The starting design is a 68-residue minibinder that lays its first helix against the Opioid growth factor receptor (OGFr) conserved domain-containing protein from Cyanophyceae. All structures here are computed, and every statement about binding rests on a prediction rather than a measurement.

Target sequence: MTSDTERLLNFYRGQKPDSAGRNIEQIWNWDYNPLESTHDYIQWLFPLKQPSPVNPQAPILNPEVIEIFRNSQELRSRLLKSFLVMLDFYGLQCQDNDPNAVIITQAENYSERQANWLRRSNHNFLRITRILTCLHILGLEQYAIAFLDCLKQIYQTDAPIIGEVTYRYWNNAI

Starting design: EDDEDDEDDELEDLIYKFFMNPEEISDSELIRILDLLEEFHSEDLYDFEDEVYKSLERRLIKRIKRGI

Computed backbone of the complex, before any changes:
């Protein structure tokens, strides 16, 4: 009935909730526990071109919605907000004072936050691949590059935990 | 040569295929994921084991509806 274009745009504009009745602003204000334990919000925050096997009802990207995001600074700002929430969840921070030099670094609480996600075969490795892919598709390429650069730094010290397969998927996402 | 190292890489590749390229994963590949998870014998190896089971269940239900 309602197109995936309308569903994604209404959700991202804050006009309608996701399928679970949550507005995007509610998700942005979640504490870390619901961000970790909920499994059906990430596909709404960072949609991809193919359906999720674990949330197949979530809307997917098509050329129309991709073009609208790429031509709307407002929508890209709201996507950036979703990304900053997830960076904070991972213990990372973004410095974009210079639009030609977006830099992502470990935040002051990184050692505490990494214990939650930097573990062998953790599902956040898959979420990170999704985030990288979505940022790249929807016109936040500079942020995707900065995120990958930060992940490469982390890989230099934690490669045995992350693994070569995950690292390949992260690199290939953008 | 370790077969375990090869199977770790196989498992991770299949998990990524399941989540990132789900239209390309077969039922036998999903079953292979479950076999590999059992072989590694760790309660905490992957958070998504339940998601793989749910995906197989949904595919079975779809087959029953088509085949009936």
């Amino acid at each position: 009935m309602t197109s995936d274009t309308e569903r994604l745009l209404n959700f991202y504009r804050g006009q309608k909730p996701d399928s679970a009745g949550r507005n995007i602003e509610q998700i942005w204000n979640w504490d870390y526990n619901p961000l970790e334990s909920t499994h059906d919000y990430i596909q709404w925050l960072f949609p991809l071109k193919q359906p999720s096997p674990v949330n197949p009802q979530a809307p997917i990207l098509n050329p129309e919605v991709i073009e609208i995001f790429r031509n709307s600074q407002e929508l890209r700002s709201r996507l950036l907000k979703s990304f900053l929430v997830m960076l904070d969840f991972y213990g990372l921070q973004c410095q974009d004072n210079d639009p030609n030099a977006v830099i992502i670094t470990q935040a002051e609480n990184y050692s505490e936050r990494q214990a939650n996600w930097l573990r062998r075969s953790n599902h956040n490795f898959l979420r990170i691949t999704r985030i990288l892919t979505c940022l790249h598709i929807l016109g936040l390429e500079q942020y995707a590059i900065a995120f990958l650069d930060c992940l490469k730094q982390i890989y230099q010290t934690d490669a045995p935990i992350i693994g070569e397969v995950t690292y390949r998927y992260w690199n290939n996402a953008i | 040569e370790d077969d375990e190292d090869d199977e770790d890489d196989e498992l991770e590749d299949l998990i990524y295929k399941f989540f990132m390229n789900p239209e390309e994963i077969s039922d036998s590949e999903l079953i292979r994921i479950l076999d590999l998870l059992e072989e590694f014998h760790s309660e905490d190896l992957y958070d998504f084991e339940d998601e793989v089971y749910k995906s197989l269940e949904r595919r079975l239900i779809k087959r029953i509806k088509r085949g009936i």

At the centre, binder Y16 lies among target F125, L126, T129, T166 and Y169. On one side, the binder's acidic D8 and D13 pair with target R120 and R168. On the other, binder F18, F19 and P22, with E51 and R58 from helix 3, meet the target loop carrying P53 and V54. Edited positions below always belong to the binder, and each candidate is compared with the current lead, initially this design.

The first candidate carries F18Y, L45A and D47I, and predicted affinity is essentially unchanged. Y18 rests on target P53 as the phenylalanine did, while A45 gives up only a faint contact with target S121. I47 removes a charge near target E36 and moves from target H123 to H39. Any gain from relieving that repulsion is small or offset, and the starting design stays the lead.

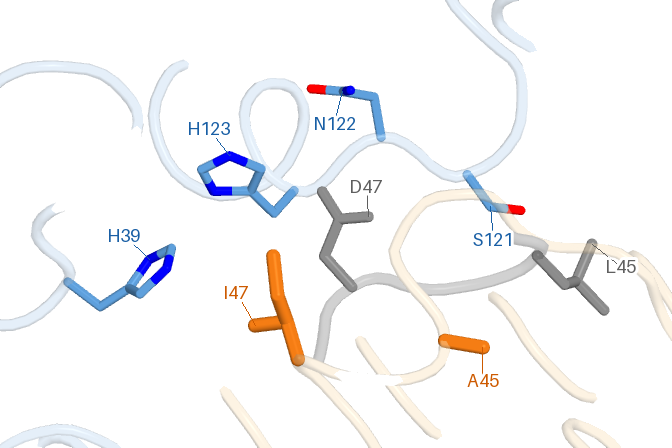
D47I and L45A near target H39, S121 and H123, with old side chains gray, new ones orange and target residues blue. Only one of the repeated predictions is pictured each time, with dashes for its possible hydrogen bonds; a bond that most other predictions lack is treated as absent in the text.

With D13E and Y16F, the design is predicted to bind better. The longer E13 keeps the salt bridge to target R168 and adds a hydrogen bond to target Y169. F16 occupies the tyrosine's site without its hydrogen bonds to the target's T129, T166 and F125 backbone. The site may value the ring more than the hydroxyl, although the two edits cannot be separated. Both are carried forward.

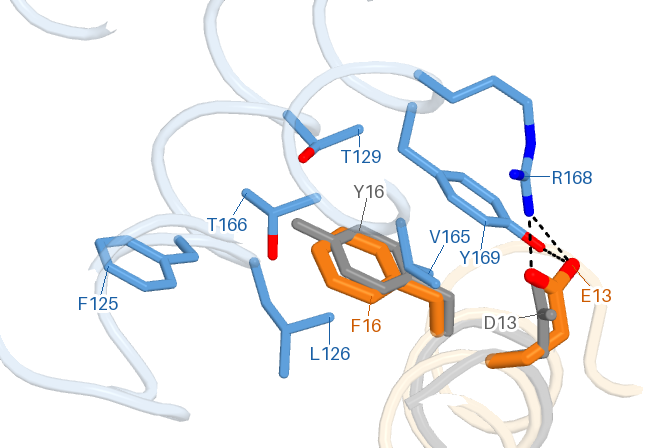
Y16F and D13E with target F125, L126, T129, R168 and Y169.

Combining D8E, M20G and E51K gives a much lower predicted affinity. The candidate cannot be placed reliably on the target, so its new contacts are unknown. Glycine removes the side chain that covered target L48 and T129 and tends to destabilize helices, making it a plausible cause, though the charge reversal beside target V54 could also contribute. The edits are dropped.

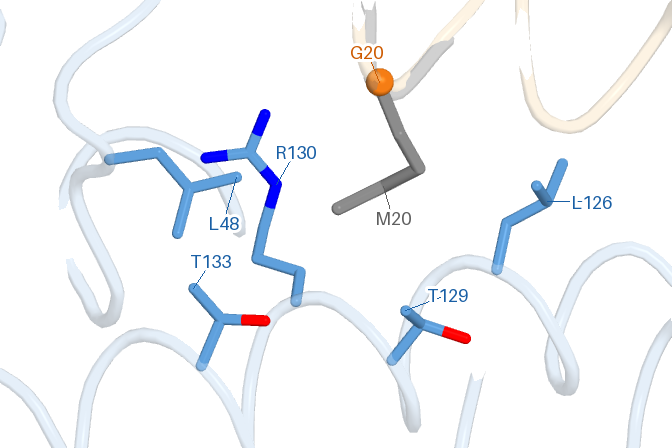
M20G, overlaid on the current lead's pose, with target L48, L126 and T129.

The predicted effect of F18I and M20Q is strongly negative. I18 only grazes target P53, and the polar Q20 lies against target T129 and Y169 but leaves L48. Binder P22, E51 and R58 also lose their contacts with the target's P53 loop. This flank seems to shift when the ring and the nonpolar methionine are both replaced, and the lead stands.

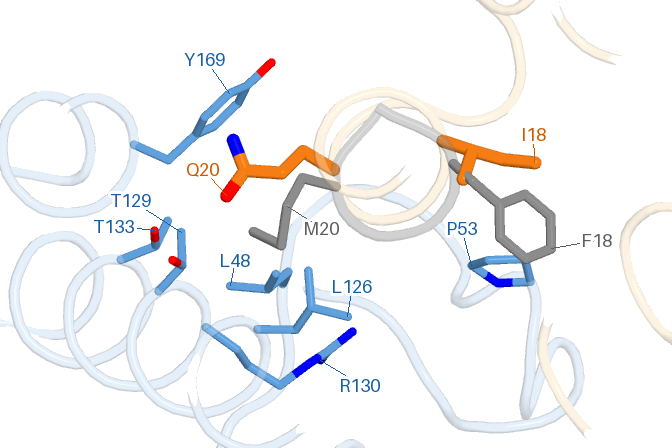
M20Q and F18I with target L48, P53, T129 and Y169.

A candidate bearing E12D, F19M and E51I ranks better. The shorter D12 retains a hydrogen bond to target S121 and gains a salt bridge to target R120, which now pairs with binder D9 as well, instead of D8. M19 and I51 each add target P53 to their earlier contacts. Better charge pairing and a more nonpolar cover for the proline could both help, and this becomes the current lead.

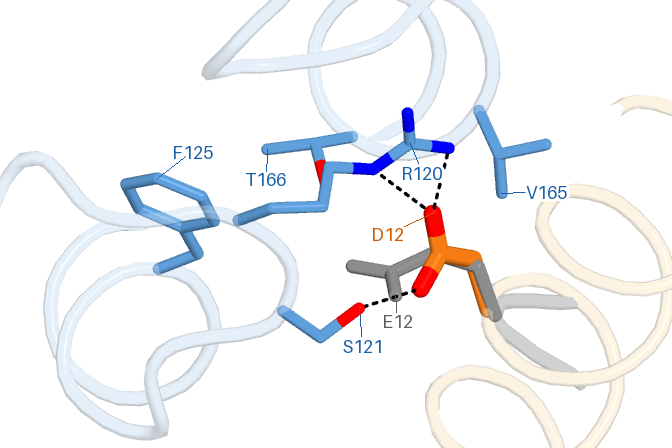
E12D with target R120, S121 and V165.

Predicted affinity is higher with D8I, H41G and S55A. D8 had been left only brushing target R120, whereas I8 lies against it, perhaps using the arginine's hydrocarbon stem. Positions 41 and 55 make no lasting target contact before or after, so any contribution is probably indirect: glycine permits more loop conformations, and alanine favors helices. Binder D44 also gains a backbone hydrogen bond to target H123. All three edits are kept.

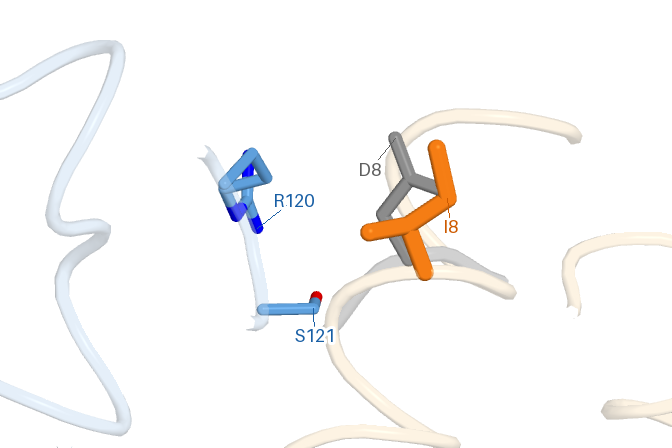
D8I beside target R120 and S121.

M20F, N21H and L45D together rank about level with the current lead. F20 keeps the methionine's partners and also reaches target L126, R130 and Y169, while position 21 remains marginal. D45 hydrogen-bonds to target H39 but brings a like charge near target E36, and binder E13 loses its bond to target Y169. Gains and losses may cancel, and the lead is retained.

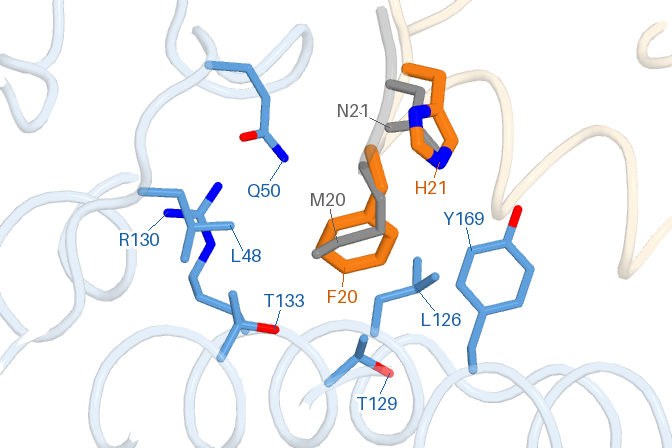
M20F and N21H with target L48, L126, T129, R130 and Y169.

The candidate with D12Y, K17A and F18M is predicted to bind worse. Y12 still hydrogen-bonds to target S121 but has no charge to pair with target R120. M18 scarcely reaches target P53, and position 17 only skims target Y169 in either form. The lost salt bridge and aromatic ring are the likelier causes, and none of the edits is adopted.

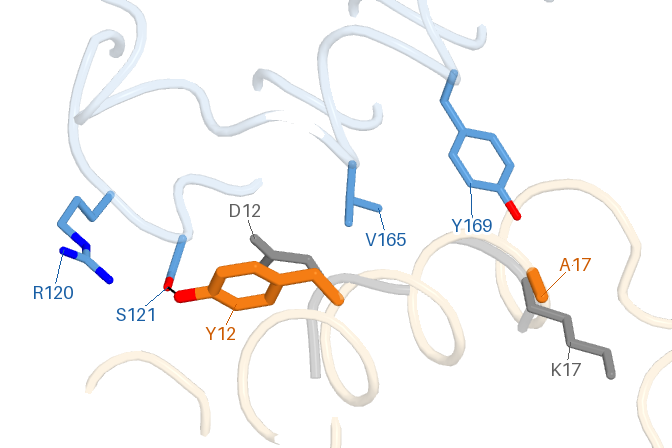
D12Y and K17A with target R120, S121, V165 and Y169.

E13K, I15A and D44M produce a far lower predicted affinity. K13 puts a positive charge where target R168 had an acidic partner, and the bond to target Y169 disappears too. A15 is too short to cover target L126. M44 touches target S121 but forfeits the aspartate's salt bridge to R119 and hydrogen bonds to N122 and the H123 backbone. Each loss could matter, and the candidate is set aside.

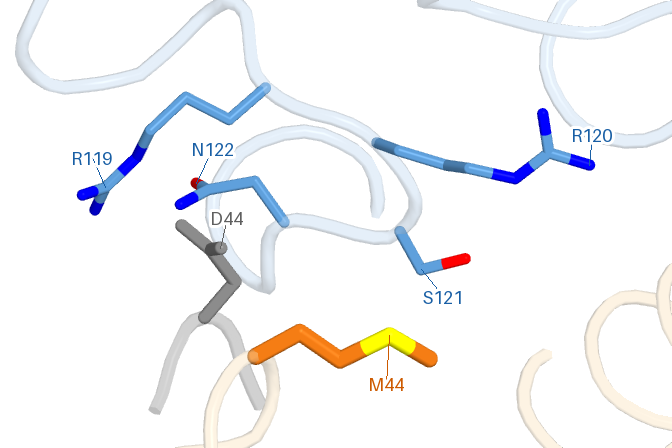
D44M with target R119, R120, S121 and N122.

D9V, E13W and K17W rank far worse, leaving the lead in place. No dependable binding arrangement emerges, so only the old contacts can guide interpretation. D9 and E13 paired with target R120 and R168, and neither replacement can do so. Two bulky tryptophans on successive helical turns might also crowd target Y169.

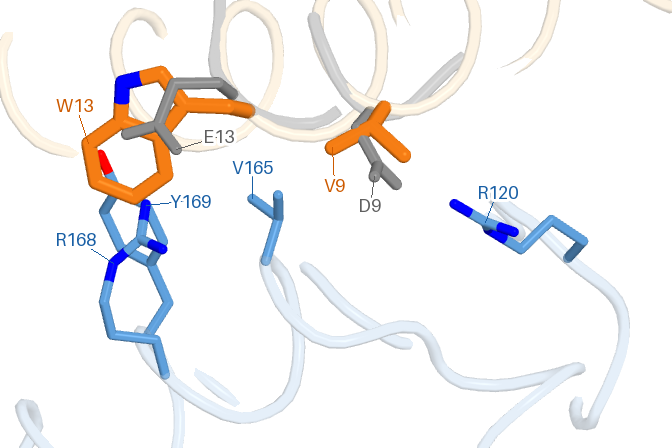
E13W and D9V, overlaid on the current lead's pose, with target R120, V165, R168 and Y169.

For F16W, P22E and I51E, the predicted effect is large and negative. W16 meets the same target residues as F16, but binder E13 loses target Y169 and binder M20 leaves target L48 and T129, suggesting that the larger ring displaces its neighbours. E22 shifts from target Q50 to P53, while E51 loses the isoleucine's contact with that proline. These edits are discarded.

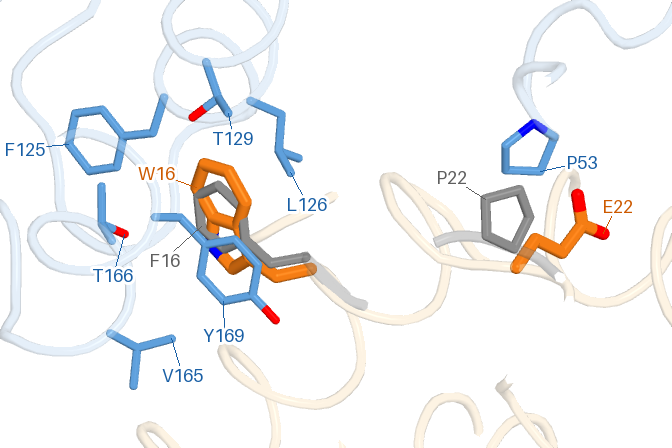
F16W and P22E with target P53, F125, L126, T129 and Y169.

Introducing I8K, L45D and I51R lowers predicted affinity. K8 hardly touches target R120, as might be expected of like charges, and D45 again sits near target E36. R51 reaches target H39 and the V54 backbone but gives up the nonpolar contact with P53 and V54. Since L45D also appeared in a neutral candidate, the other two edits are more suspect. The lead is unchanged.

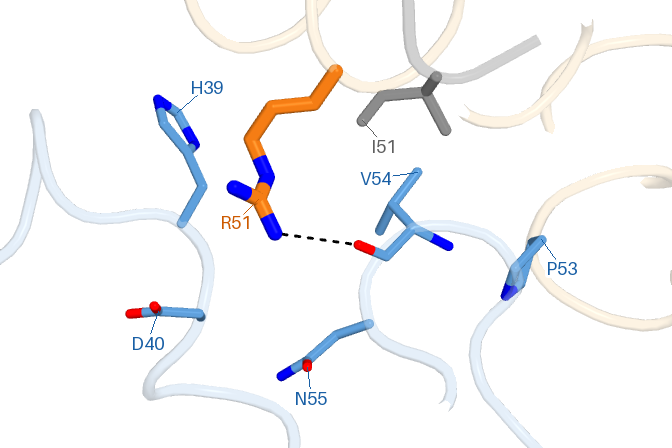
I51R with target H39, P53 and V54.

With E13Y, F16L and Y46Q, the design is predicted to bind much worse. Y13 loses the polar links to target R168 and Y169. L16 no longer reaches target F125, T129 or T166, suggesting that it underfills the central site, and Q46 abandons the tyrosine's contacts with target H39 and H123. Separate parts of the interface thin out at once, and nothing is carried forward.

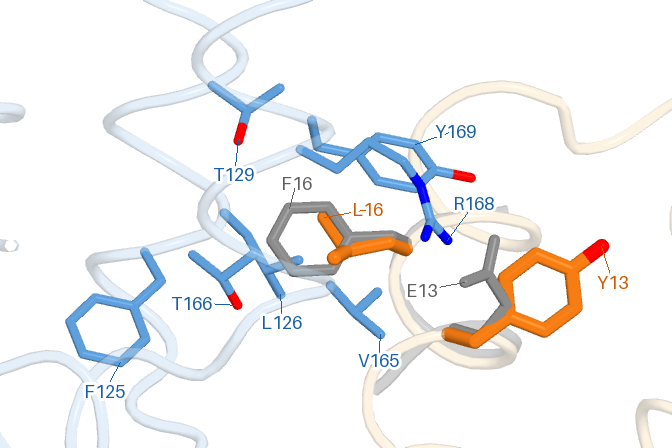
F16L and E13Y with target F125, L126, T129, T166, R168 and Y169.

The combination of I15K, M19F and R58W ranks worse and is not kept. K15 trades nonpolar contact with target L126 for a hydrogen bond to the target's S121 backbone. W58 loses the arginine's bond to the target's P53 backbone, and binder D44 disengages from target R119. F19 preserves the methionine's partners, so the contacts give little reason to blame it.

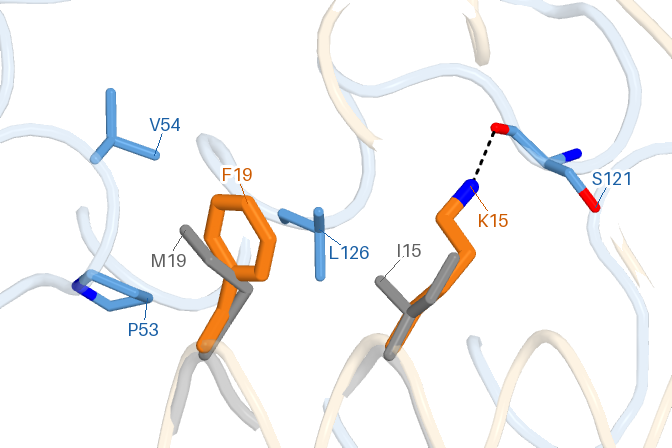
M19F and I15K with target P53, V54, S121 and L126.

Predicted affinity is lower for D9N, F18L and I51A, so the lead holds. N9 reduces the salt bridge with target R120 to a hydrogen bond and leaves target V165. L18 and A51 keep their predecessors' partners, though probably with less surface. Binder D44 also loses contacts along target R119 to H123, which the edited side chains do not readily explain.

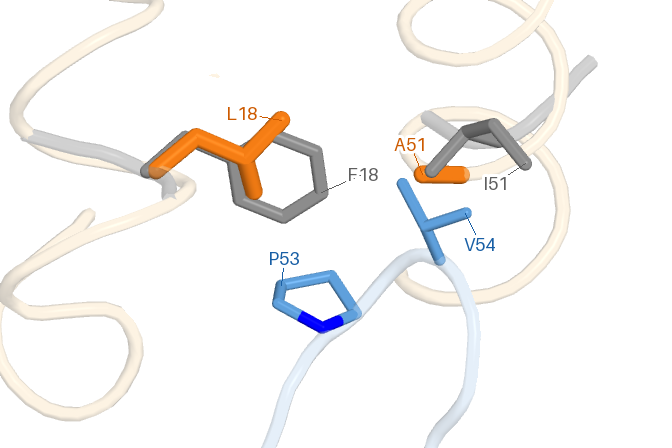
I51A and F18L with target P53 and V54.

F16W, D44L and R58I have a strongly negative predicted effect. W16 adds contact with target V165 and a hydrogen bond to T166, yet binder E13 again loses target Y169 and binder M20 loses target L48, consistent with crowding. L44 cannot reproduce the aspartate's polar links to target R119 and N122, and I58 no longer engages the target's P53 backbone. The edits are rejected.

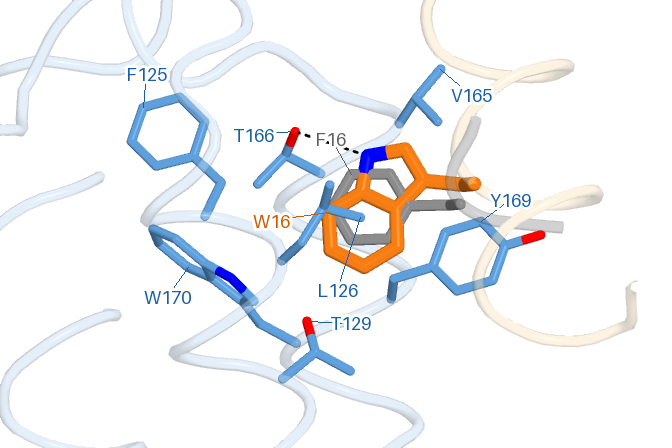
F16W with target F125, L126, T129, V165, T166 and Y169.

The best design overall carries D8I, E12D, D13E, Y16F, F19M, H41G, E51I and S55A. It is predicted to bind far better than the starting design, with a confidently modelled interface.

Final design: EDDEDDEIDELDELIFKFMMNPEEISDSELIRILDLLEEFGSEDLYDFEDIVYKALERRLIKRIKRGI

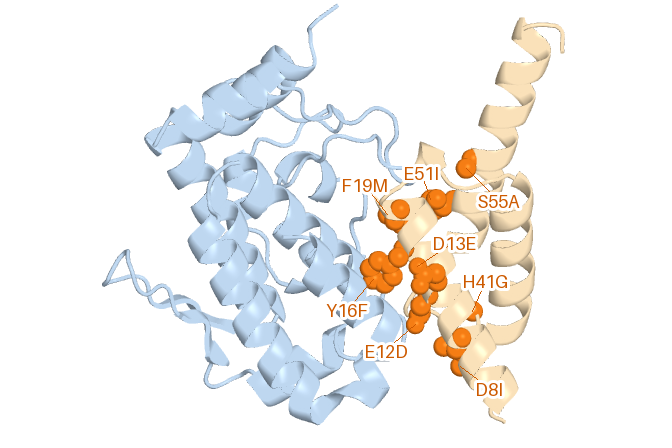
The final complex, with the target pale blue, the binder pale orange and side chains that differ from the start as orange spheres.

Because the edits come in groups, individual preferences remain inferences. The predictions favor a nonpolar centre on helix 1, with phenylalanine at binder position 16 among target F125, L126, T129, T166 and Y169, isoleucine at 15 against target L126, and methionine or perhaps phenylalanine at 20 over target L48 and T129. Around target P53 and V54, they favor an aromatic ring at binder position 18, methionine at 19, isoleucine at 51 and arginine at 58 to reach the backbone.

The target's arginines appear to want acidic partners: binder D9 and D12 for R120, E13 for R168, and D44 for R119. Binder I8 adds nonpolar contact with target R120, and binder Y46 covers target H39 and H123. The predictions argue against neutralizing or reversing those acids, placing tryptophan or leucine at binder position 16, putting glycine or glutamine at 20, or introducing a charge at 51.